Interviewer: The target is a VOC domain-containing protein from Actinomycetes, possibly one domain of it: MGSPFAWYDLTTTTDDADNVRTFYSDLLGWTIAPADGSGPYLGWIMDGEQPWAAIVEADTAATGRWVPYVQVEDLDKAVEQATALGATVVAGKTDGPAGTAVTISDPGGAVLALWTPYPGKP

The starting nanobody, numbered sequentially along its chain, is: QVQLQESGGGLVQAGGSLRLSCAGSGRTSSIGYMAWFRQAPGKEREFVSSIDLSSGSPVYRDSVKGRFTIARDNAANAVYLQMNSLKPEDTAVYYCAAARIPYAPDYWGQGTQVTVSS

Backbone model:
Amino acid sequence: MGSPFAWYDLTTTTDDADNVRTFYSDLLGWTIAPADGSGPYLGWIMDGEQPWAAIVEADTAATGRWVPYVQVEDLDKAVEQATALGATVVAGKTDGPAGTAVTISDPGGAVLALWTPYPGKP
Amino acid sequence: QVQLQESGGGLVQAGGSLRLSCAGSGRTSSIGYMAWFRQAPGKEREFVSSIDLSSGSPVYRDSVKGRFTIARDNAANAVYLQMNSLKPEDTAVYYCAAARIPYAPDYWGQGTQVTVSS
Repeated sequence: MGSPFAWYDLTTTTDDADNVRTFYSDLLGWTIAPADGSGPYLGWIMDGEQPWAAIVEADTAATGRWVPYVQVEDLDKAVEQATALGATVVAGKTDGPAGTAVTISDPGGAVLALWTPYPGKP
Repeated sequence: QVQLQESGGGLVQAGGSLRLSCAGSGRTSSIGYMAWFRQAPGKEREFVSSIDLSSGSPVYRDSVKGRFTIARDNAANAVYLQMNSLKPEDTAVYYCAAARIPYAPDYWGQGTQVTVSS
């Protein structure tokens, strides 16, 4: 059985981005591709040709985190249940190319994204 | 390695139509999704529509359903956004985006301005 986490955001500030990229490339040998175009990303962490994580610019209050993504079937219900269990919402719904995420903090302060694909996707 | 170029923006009166185009070039074989985002002045960039390039399945934000249609042309490495019944609140810079993975677009165009006057 593989990990339930399918994706990761690594949050950093623009000022820290070069040092963060160098840290992981020197320590772990990770290949980090530059971000292209006008998007909000600072880089992509690669396994061959396939990215498995984004380096994302974040405000100082949200920086310095690894944010794993876990898929849920019904995002609204999952967020409602997470809140009842003591989570707080750190970032509301964010739509991507194939699904929607909500970022939460669990009762212990750990951050993760709950993600669901758009309807009609197998 | 992938370049995206938008075209088709402009000024149109409310109730009018525009068709945006986005042409992709470079190493496009690994792209699984293409999408349109928009950003109005002082607002966060927001999702408008996406299409799965393998299945052709489109998705729309609720506020544009029934008015906007996304279509792909895989032979031309392009997507189009037909925008009908335009409203002043549709005024924004529209960005084409492409993604190898479902969680984040890893390629972005420069944007094209759409202005809807009342």

Designer: All structures and binding effects here are computed predictions, not measurements.

Interviewer: In the first round, the binder's CDR2 Ser50 rests against target Pro97 and hydrogen-bonds to its backbone. Would Ser50Gln be a predicted upgrade for binding?

Designer: No, a large downgrade, with no reliable pose. Glutamine is probably too long for this close approach.

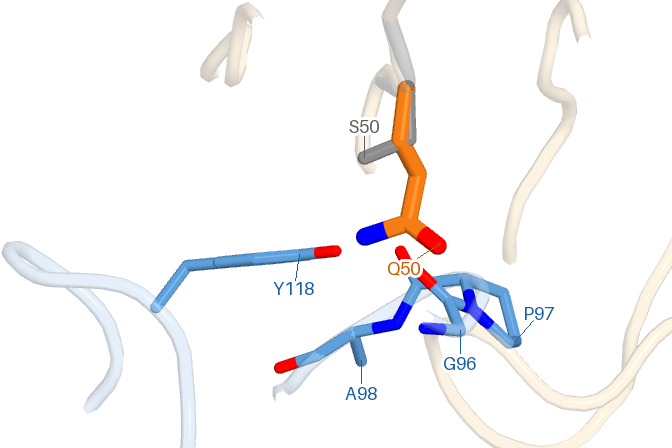
Ser50Gln (old side chain gray, new orange) overlaid on the earlier pose, with target Gly96, Pro97, Ala98 and Tyr118 in blue. Throughout, dashed lines are the polar contacts of just the one model drawn; the text follows the consensus of the predictions, so the two can differ.

Interviewer: Gly32 in CDR1 has no consistent contact. Does Gly32Lys outperform the parent sequence, the best so far, in predicted binding?

Designer: Yes, it outperforms and becomes the parent. Lysine makes no consistent contact either, so the interface doesn't explain the gain.

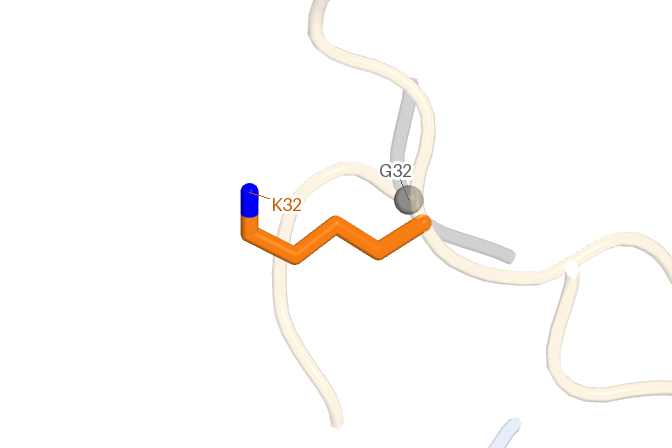
Gly32Lys, with no target residue close enough to draw.

Interviewer: In CDR3, Ala99 and Pro105 touch target Pro97, Ile101 meets target Trp7 and Pro51, and Tyr107 grazes target Asp36. Should I prioritize Ala99Ser/Ile101Thr/Pro105Val/Tyr107Trp?

Designer: Yes, predicted binding rises, and all four carry forward. The partners stay, with Trp107 pressing more fully on Asp36. Binder Phe37 gains target Asp95 and Gly96, while binder Ser50 loses its packing and Arg100 a hydrogen bond. No single substitution can take credit.

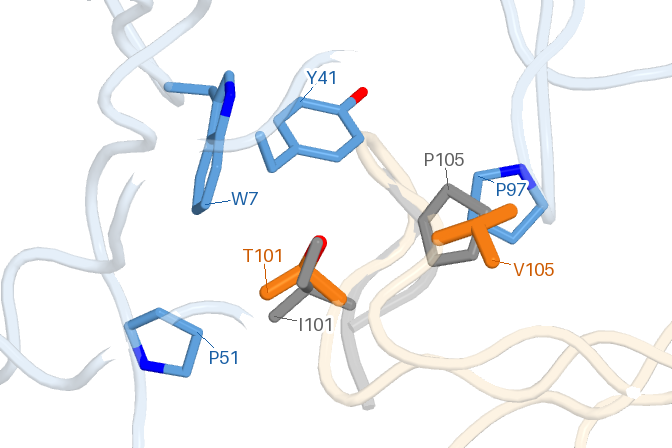
Ile101Thr and Pro105Val with target Trp7, Tyr41, Pro51 and Pro97.

Interviewer: CDR3's Arg100 lies against target Pro51, and Tyr103 against target Ala6, Trp7 and Trp115. Is Arg100Asp/Tyr103Gly a predicted improvement or regression?

Designer: A large regression, without a dependable pose. Glycine removes the ring from an aromatic patch, and aspartate may repel target Glu49. Either could be responsible.

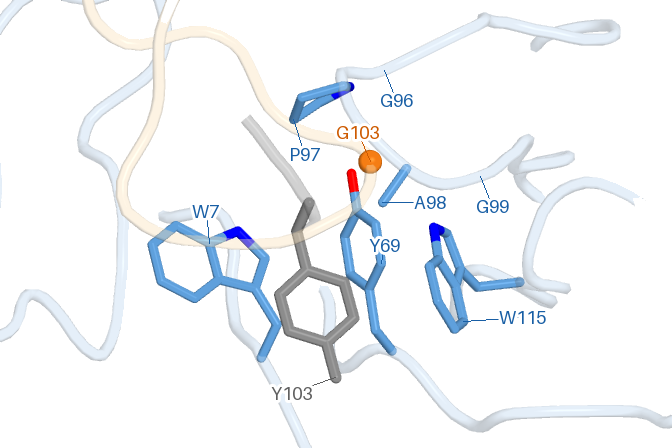
Tyr103Gly overlaid on the earlier pose, with target Trp7, Tyr69 and Trp115.

Interviewer: Asp52 in CDR2 brushes target Pro122, and Tyr103 occupies that patch. Would Asp52Glu/Tyr103Trp be an upgrade?

Designer: No, a predicted wash, so the parent stays. Glu52 finds no lasting partner, while Trp103 keeps the old contacts and adds target Tyr69. The patch seems to accept a larger ring.

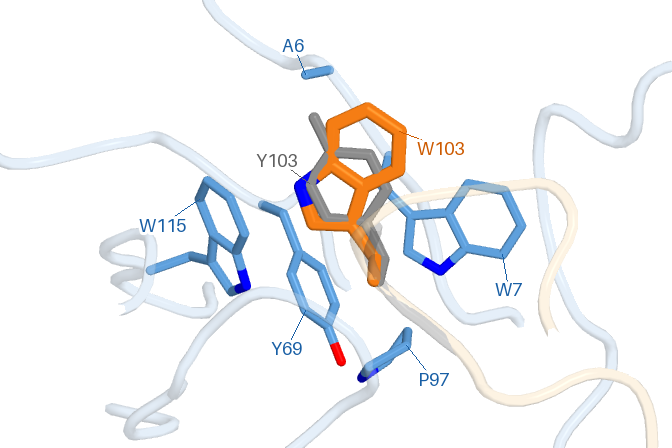
Tyr103Trp with target Ala6, Trp7, Tyr69 and Trp115.

Interviewer: CDR3's Pro102 touches target Trp115 and shares a backbone hydrogen bond with target Ala98. Does Pro102Phe outperform the parent?

Designer: No, it is predicted to underperform badly. Both contacts survive and phenylalanine adds packing on Ala98, so contacts don't explain it. Proline's rigidity may shape the loop.

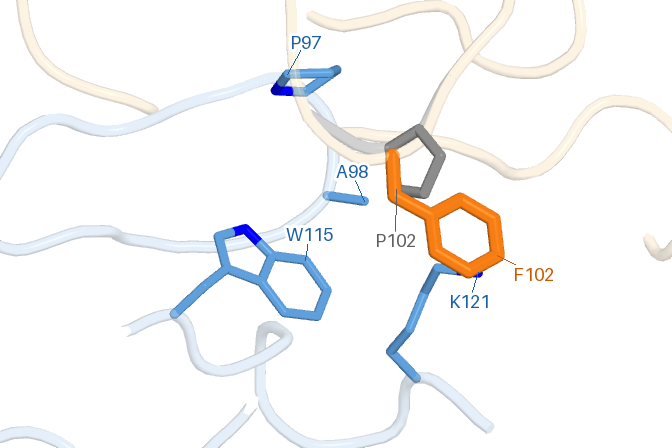
Pro102Phe with target Ala98 and Trp115.

Interviewer: CDR1's Tyr33 sits on target Ala98, and Arg100 on target Pro51. Should I prioritize Tyr33Gln/Arg100Lys?

Designer: No, predicted binding falls sharply. Lys100 keeps Pro51 and hydrogen-bonds to target Glu49's backbone, but Gln33 only skims target Pro97 and Ala98. Lost nonpolar packing may contribute, though the substitutions aren't separated.

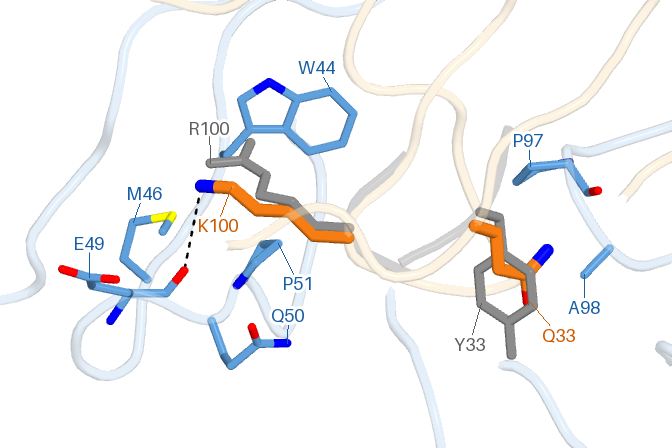
Arg100Lys and Tyr33Gln with target Glu49, Pro51, Pro97 and Ala98.

Interviewer: Is Tyr33Ile, replacing that ring on target Ala98, an improvement or a regression?

Designer: Neither; predicted binding is on par, and tyrosine stays. Isoleucine leans on target Pro97 instead, suggesting another hydrophobic side chain can serve.

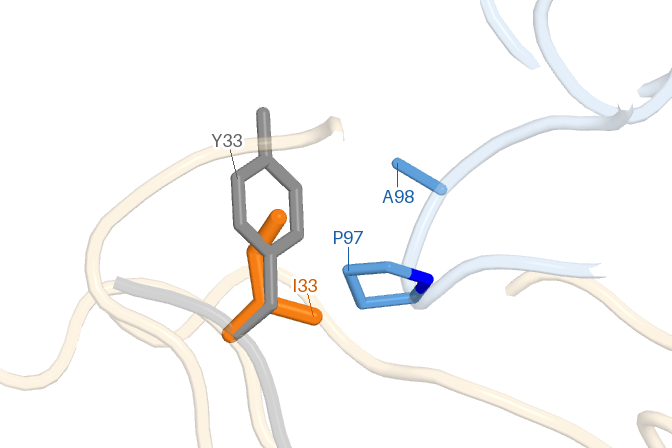
Tyr33Ile with target Pro97 and Ala98.

Interviewer: CDR2's Pro58 grazes target Lys121. In CDR3, Arg100 touches target Pro51, Tyr103 the aromatic patch, and Ala104 target Trp7, Tyr41 and Trp44. Would Pro58Thr/Arg100Tyr/Tyr103Phe/Ala104Thr be an upgrade?

Designer: No, a steep predicted downgrade. Thr58 remains marginal, Tyr100 adds Trp44 and Phe103 adds target Tyr69. But Thr104 hardly reaches Tyr41 and Pro97, and binder Thr101 and Val105 lose contacts. Its branched side chain may unseat the loop, though any of the four could contribute.

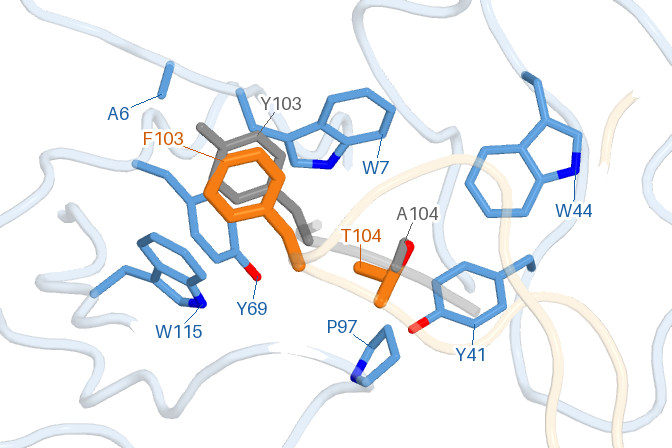
Tyr103Phe and Ala104Thr with target Trp7, Tyr41, Trp44 and Trp115.

Interviewer: Tyr103 still covers target Ala6, Trp7 and Trp115. Does Tyr103Pro outperform the parent?

Designer: No, it underperforms greatly in the prediction, and no trustworthy pose emerges. Proline probably cannot fill the ring's space and may distort the backbone.

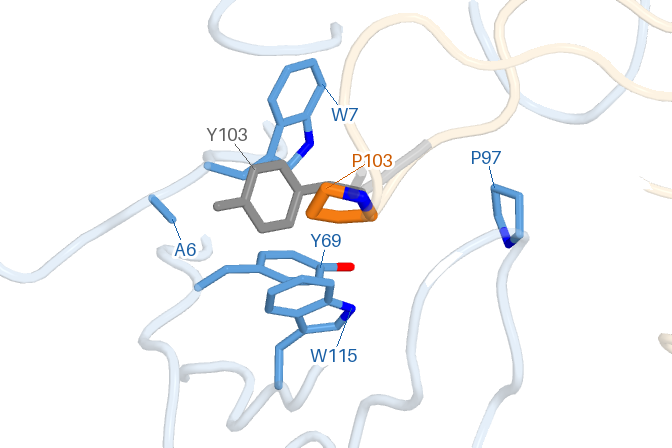
Tyr103Pro with target Ala6, Trp7 and Trp115.

Interviewer: Should I prioritize Tyr33Ser, at the position touching target Ala98?

Designer: No, predicted binding falls. Serine loses regular contact, and binder Ser50 loses its hydrogen bond to target Pro97, despite new framework contacts. Serine seems too small and polar to cover this loop.

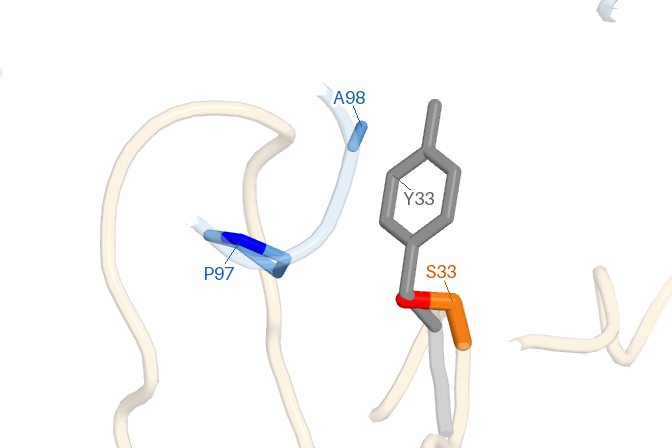
Tyr33Ser with target Pro97 and Ala98.

Interviewer: Val105 touches target Pro97, and Trp107 target Asp36. Is Val105Pro/Trp107Tyr, restoring the starting residues, an improvement or a regression?

Designer: A predicted regression. Pro105 adds target Tyr41 and binder Arg100 regains its hydrogen bond, but Tyr107 scarcely meets Asp36 and binder Phe37 loses target Asp95. At least one of Val105 and Trp107 apparently helps.

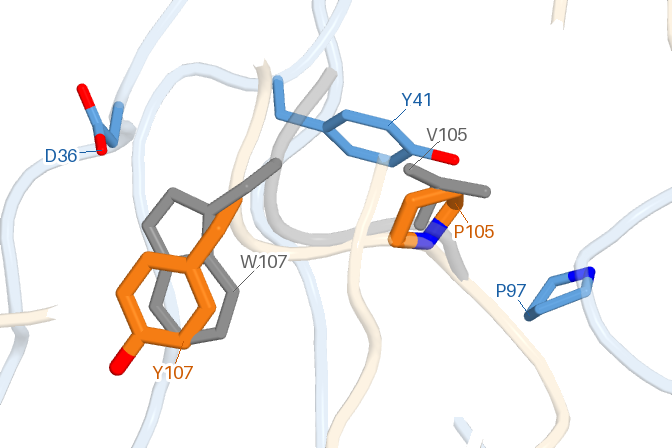
Val105Pro and Trp107Tyr with target Asp36, Tyr41 and Pro97.

Interviewer: Ser50 hydrogen-bonds to target Pro97's backbone, and CDR3's Asp106 rests on target Trp44. Would Ser50Thr/Asp106Glu be an upgrade?

Designer: Yes, a predicted upgrade, and the new parent. Thr50 keeps the bond and reaches target Tyr118, plausibly through its added methyl. Glu106 stays on Trp44. Binder Arg100 gains a salt bridge and hydrogen bond with target Glu49, and binder Tyr103 gains target Tyr69. The credit belongs to the pair.

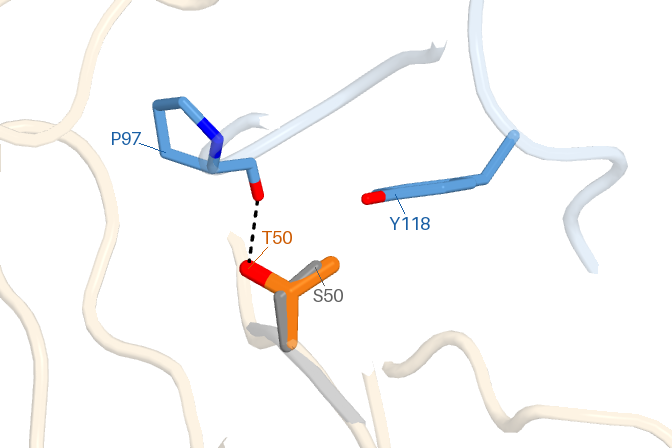
Ser50Thr with target Pro97 and Tyr118.

Interviewer: CDR1's Arg27 forms a salt bridge with target Glu49, and CDR2's Ser57 brushes target Lys121. Does Arg27Lys/Ser57Arg outperform the parent?

Designer: No, they are predicted to perform alike, so the parent stays. Arg57 hydrogen-bonds to Lys121's backbone and touches target Pro122, but both salt bridges to Glu49 disappear. Gains and losses may cancel.

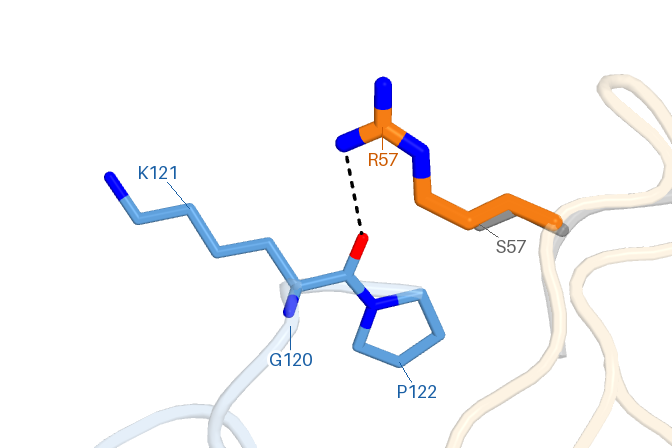
Ser57Arg with target Gly120, Lys121 and Pro122.

Interviewer: Should I prioritize Tyr33Arg, replacing the tyrosine against target Ala98?

Designer: No, predicted binding drops. Arginine contacts target Pro97 and Ala98, but binder Arg100 loses its salt bridge and Tyr103 loses target Tyr69. A charge probably suits this nonpolar spot poorly.

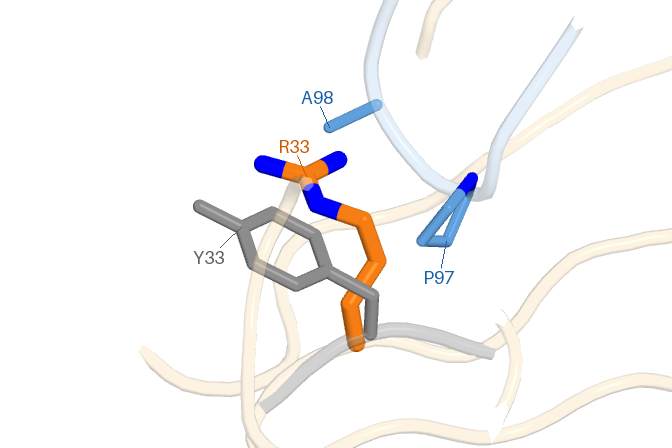
Tyr33Arg with target Pro97 and Ala98.

Interviewer: CDR1's Ser30 grazes target Glu49, Tyr33 touches Ala98, Thr50 holds Pro97 and Tyr118, and Arg100 engages Glu49, Gln50 and Pro51. Is Ser30Glu/Tyr33Arg/Thr50Arg/Arg100Phe an improvement or a regression?

Designer: A severe predicted regression. Glu30 has no stable partner, Arg33 hardly touches, Arg50 bonds to target Lys121's backbone instead, and Phe100 keeps only Pro51. Both salt bridges to Glu49 vanish. These losses probably add up, and only Tyr33Arg has a result of its own.

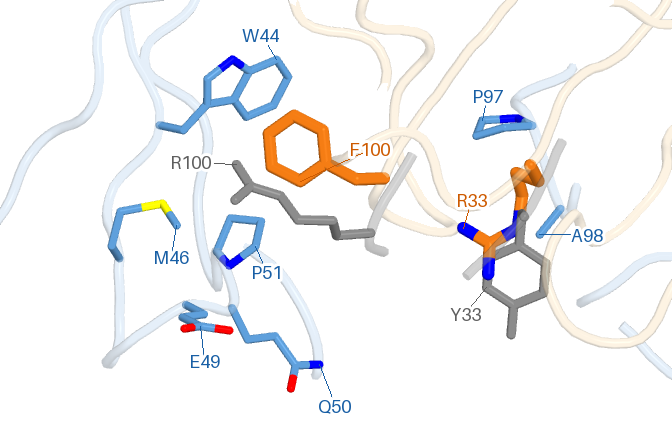
Arg100Phe and Tyr33Arg with target Glu49, Pro51, Pro97 and Ala98.

Interviewer: Ser99 sits against target Pro97, and Ala104 against target Tyr41 and Trp44. Would Ser99Tyr/Ala104Met be an upgrade?

Designer: No, a large predicted downgrade. Tyr99 hydrogen-bonds to Pro97's backbone and Met104 adds target Trp7, but binder Thr50 loses its hydrogen bond, and Tyr33 and Phe37 each lose a partner. Extra bulk at either position may displace neighbors.

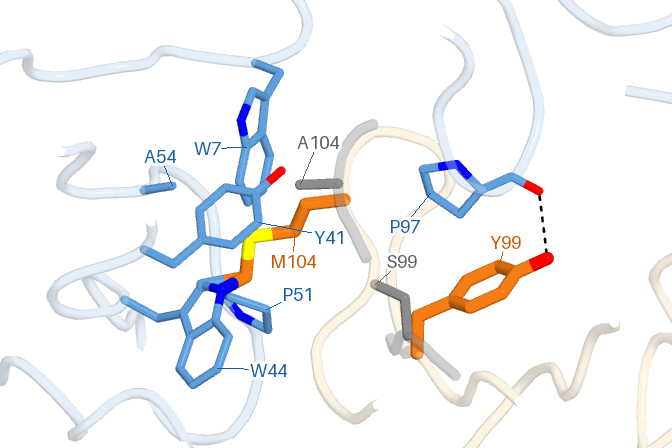
Ala104Met and Ser99Tyr with target Trp7, Tyr41, Trp44 and Pro97.

Interviewer: Ser30 skims target Glu49, and Tyr103 contacts target Ala6, Trp7, Tyr69 and Trp115. Does Ser30Asp/Tyr103Gly outperform the parent?

Designer: No, it is predicted to do far worse, with no credible pose. Losing the ring is the likeliest cause, as in earlier rounds, though aspartate near Glu49 may also hurt.

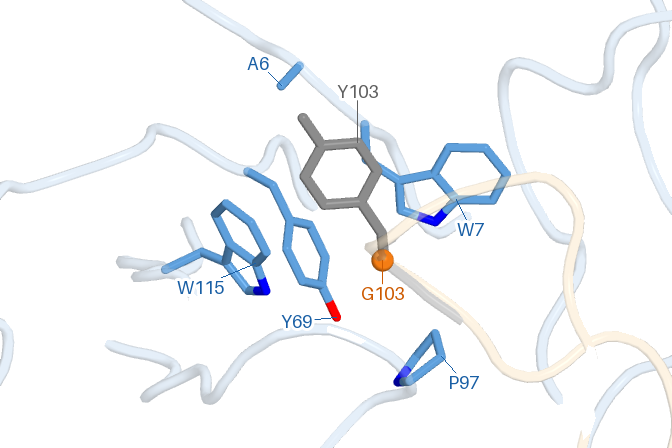
Tyr103Gly with target Ala6, Trp7, Tyr69 and Trp115.

Interviewer: Which design is best overall?

Designer: The one carrying Gly32Lys/Ser50Thr/Ala99Ser/Ile101Thr/Pro105Val/Asp106Glu/Tyr107Trp. It is predicted to bind far better than the start, with a confidently modelled interface in which Lys32 now hydrogen-bonds to target Gln50. Its sequence is: QVQLQESGGGLVQAGGSLRLSCAGSGRTSSIKYMAWFRQAPGKEREFVSTIDLSSGSPVYRDSVKGRFTIARDNAANAVYLQMNSLKPEDTAVYYCAASRTPYAVEWWGQGTQVTVSS

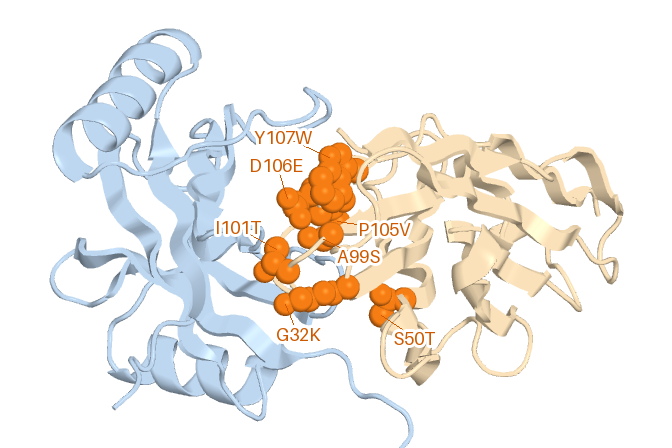
The final complex, target pale blue and binder pale orange, with changed side chains as orange spheres.

Interviewer: What does this target want from a binder?

Designer: The predictions favor an aromatic ring at binder position 103 against target Ala6, Trp7, Tyr69 and Trp115, with Pro102 beside it. Around target Pro97 and Ala98, they favor a sizeable hydrophobic residue at 33, a small hydroxyl side chain at 50 and a small residue at 99. Binder Arg27 and Arg100 complement target Glu49, Ala104 fits against target Tyr41 and Trp44, and framework Phe37 and Phe47 cover target Asp95. Lys32 is worth keeping, as are the pairs Val105 with Trp107 and Thr50 with Glu106.

They disfavor glycine or proline at 103, phenylalanine at 102, serine or arginine at 33, and long side chains at 50. Bulk at 99 or 104, acids at 30 and replacing Arg100 also look risky, though that evidence comes only from combined substitutions.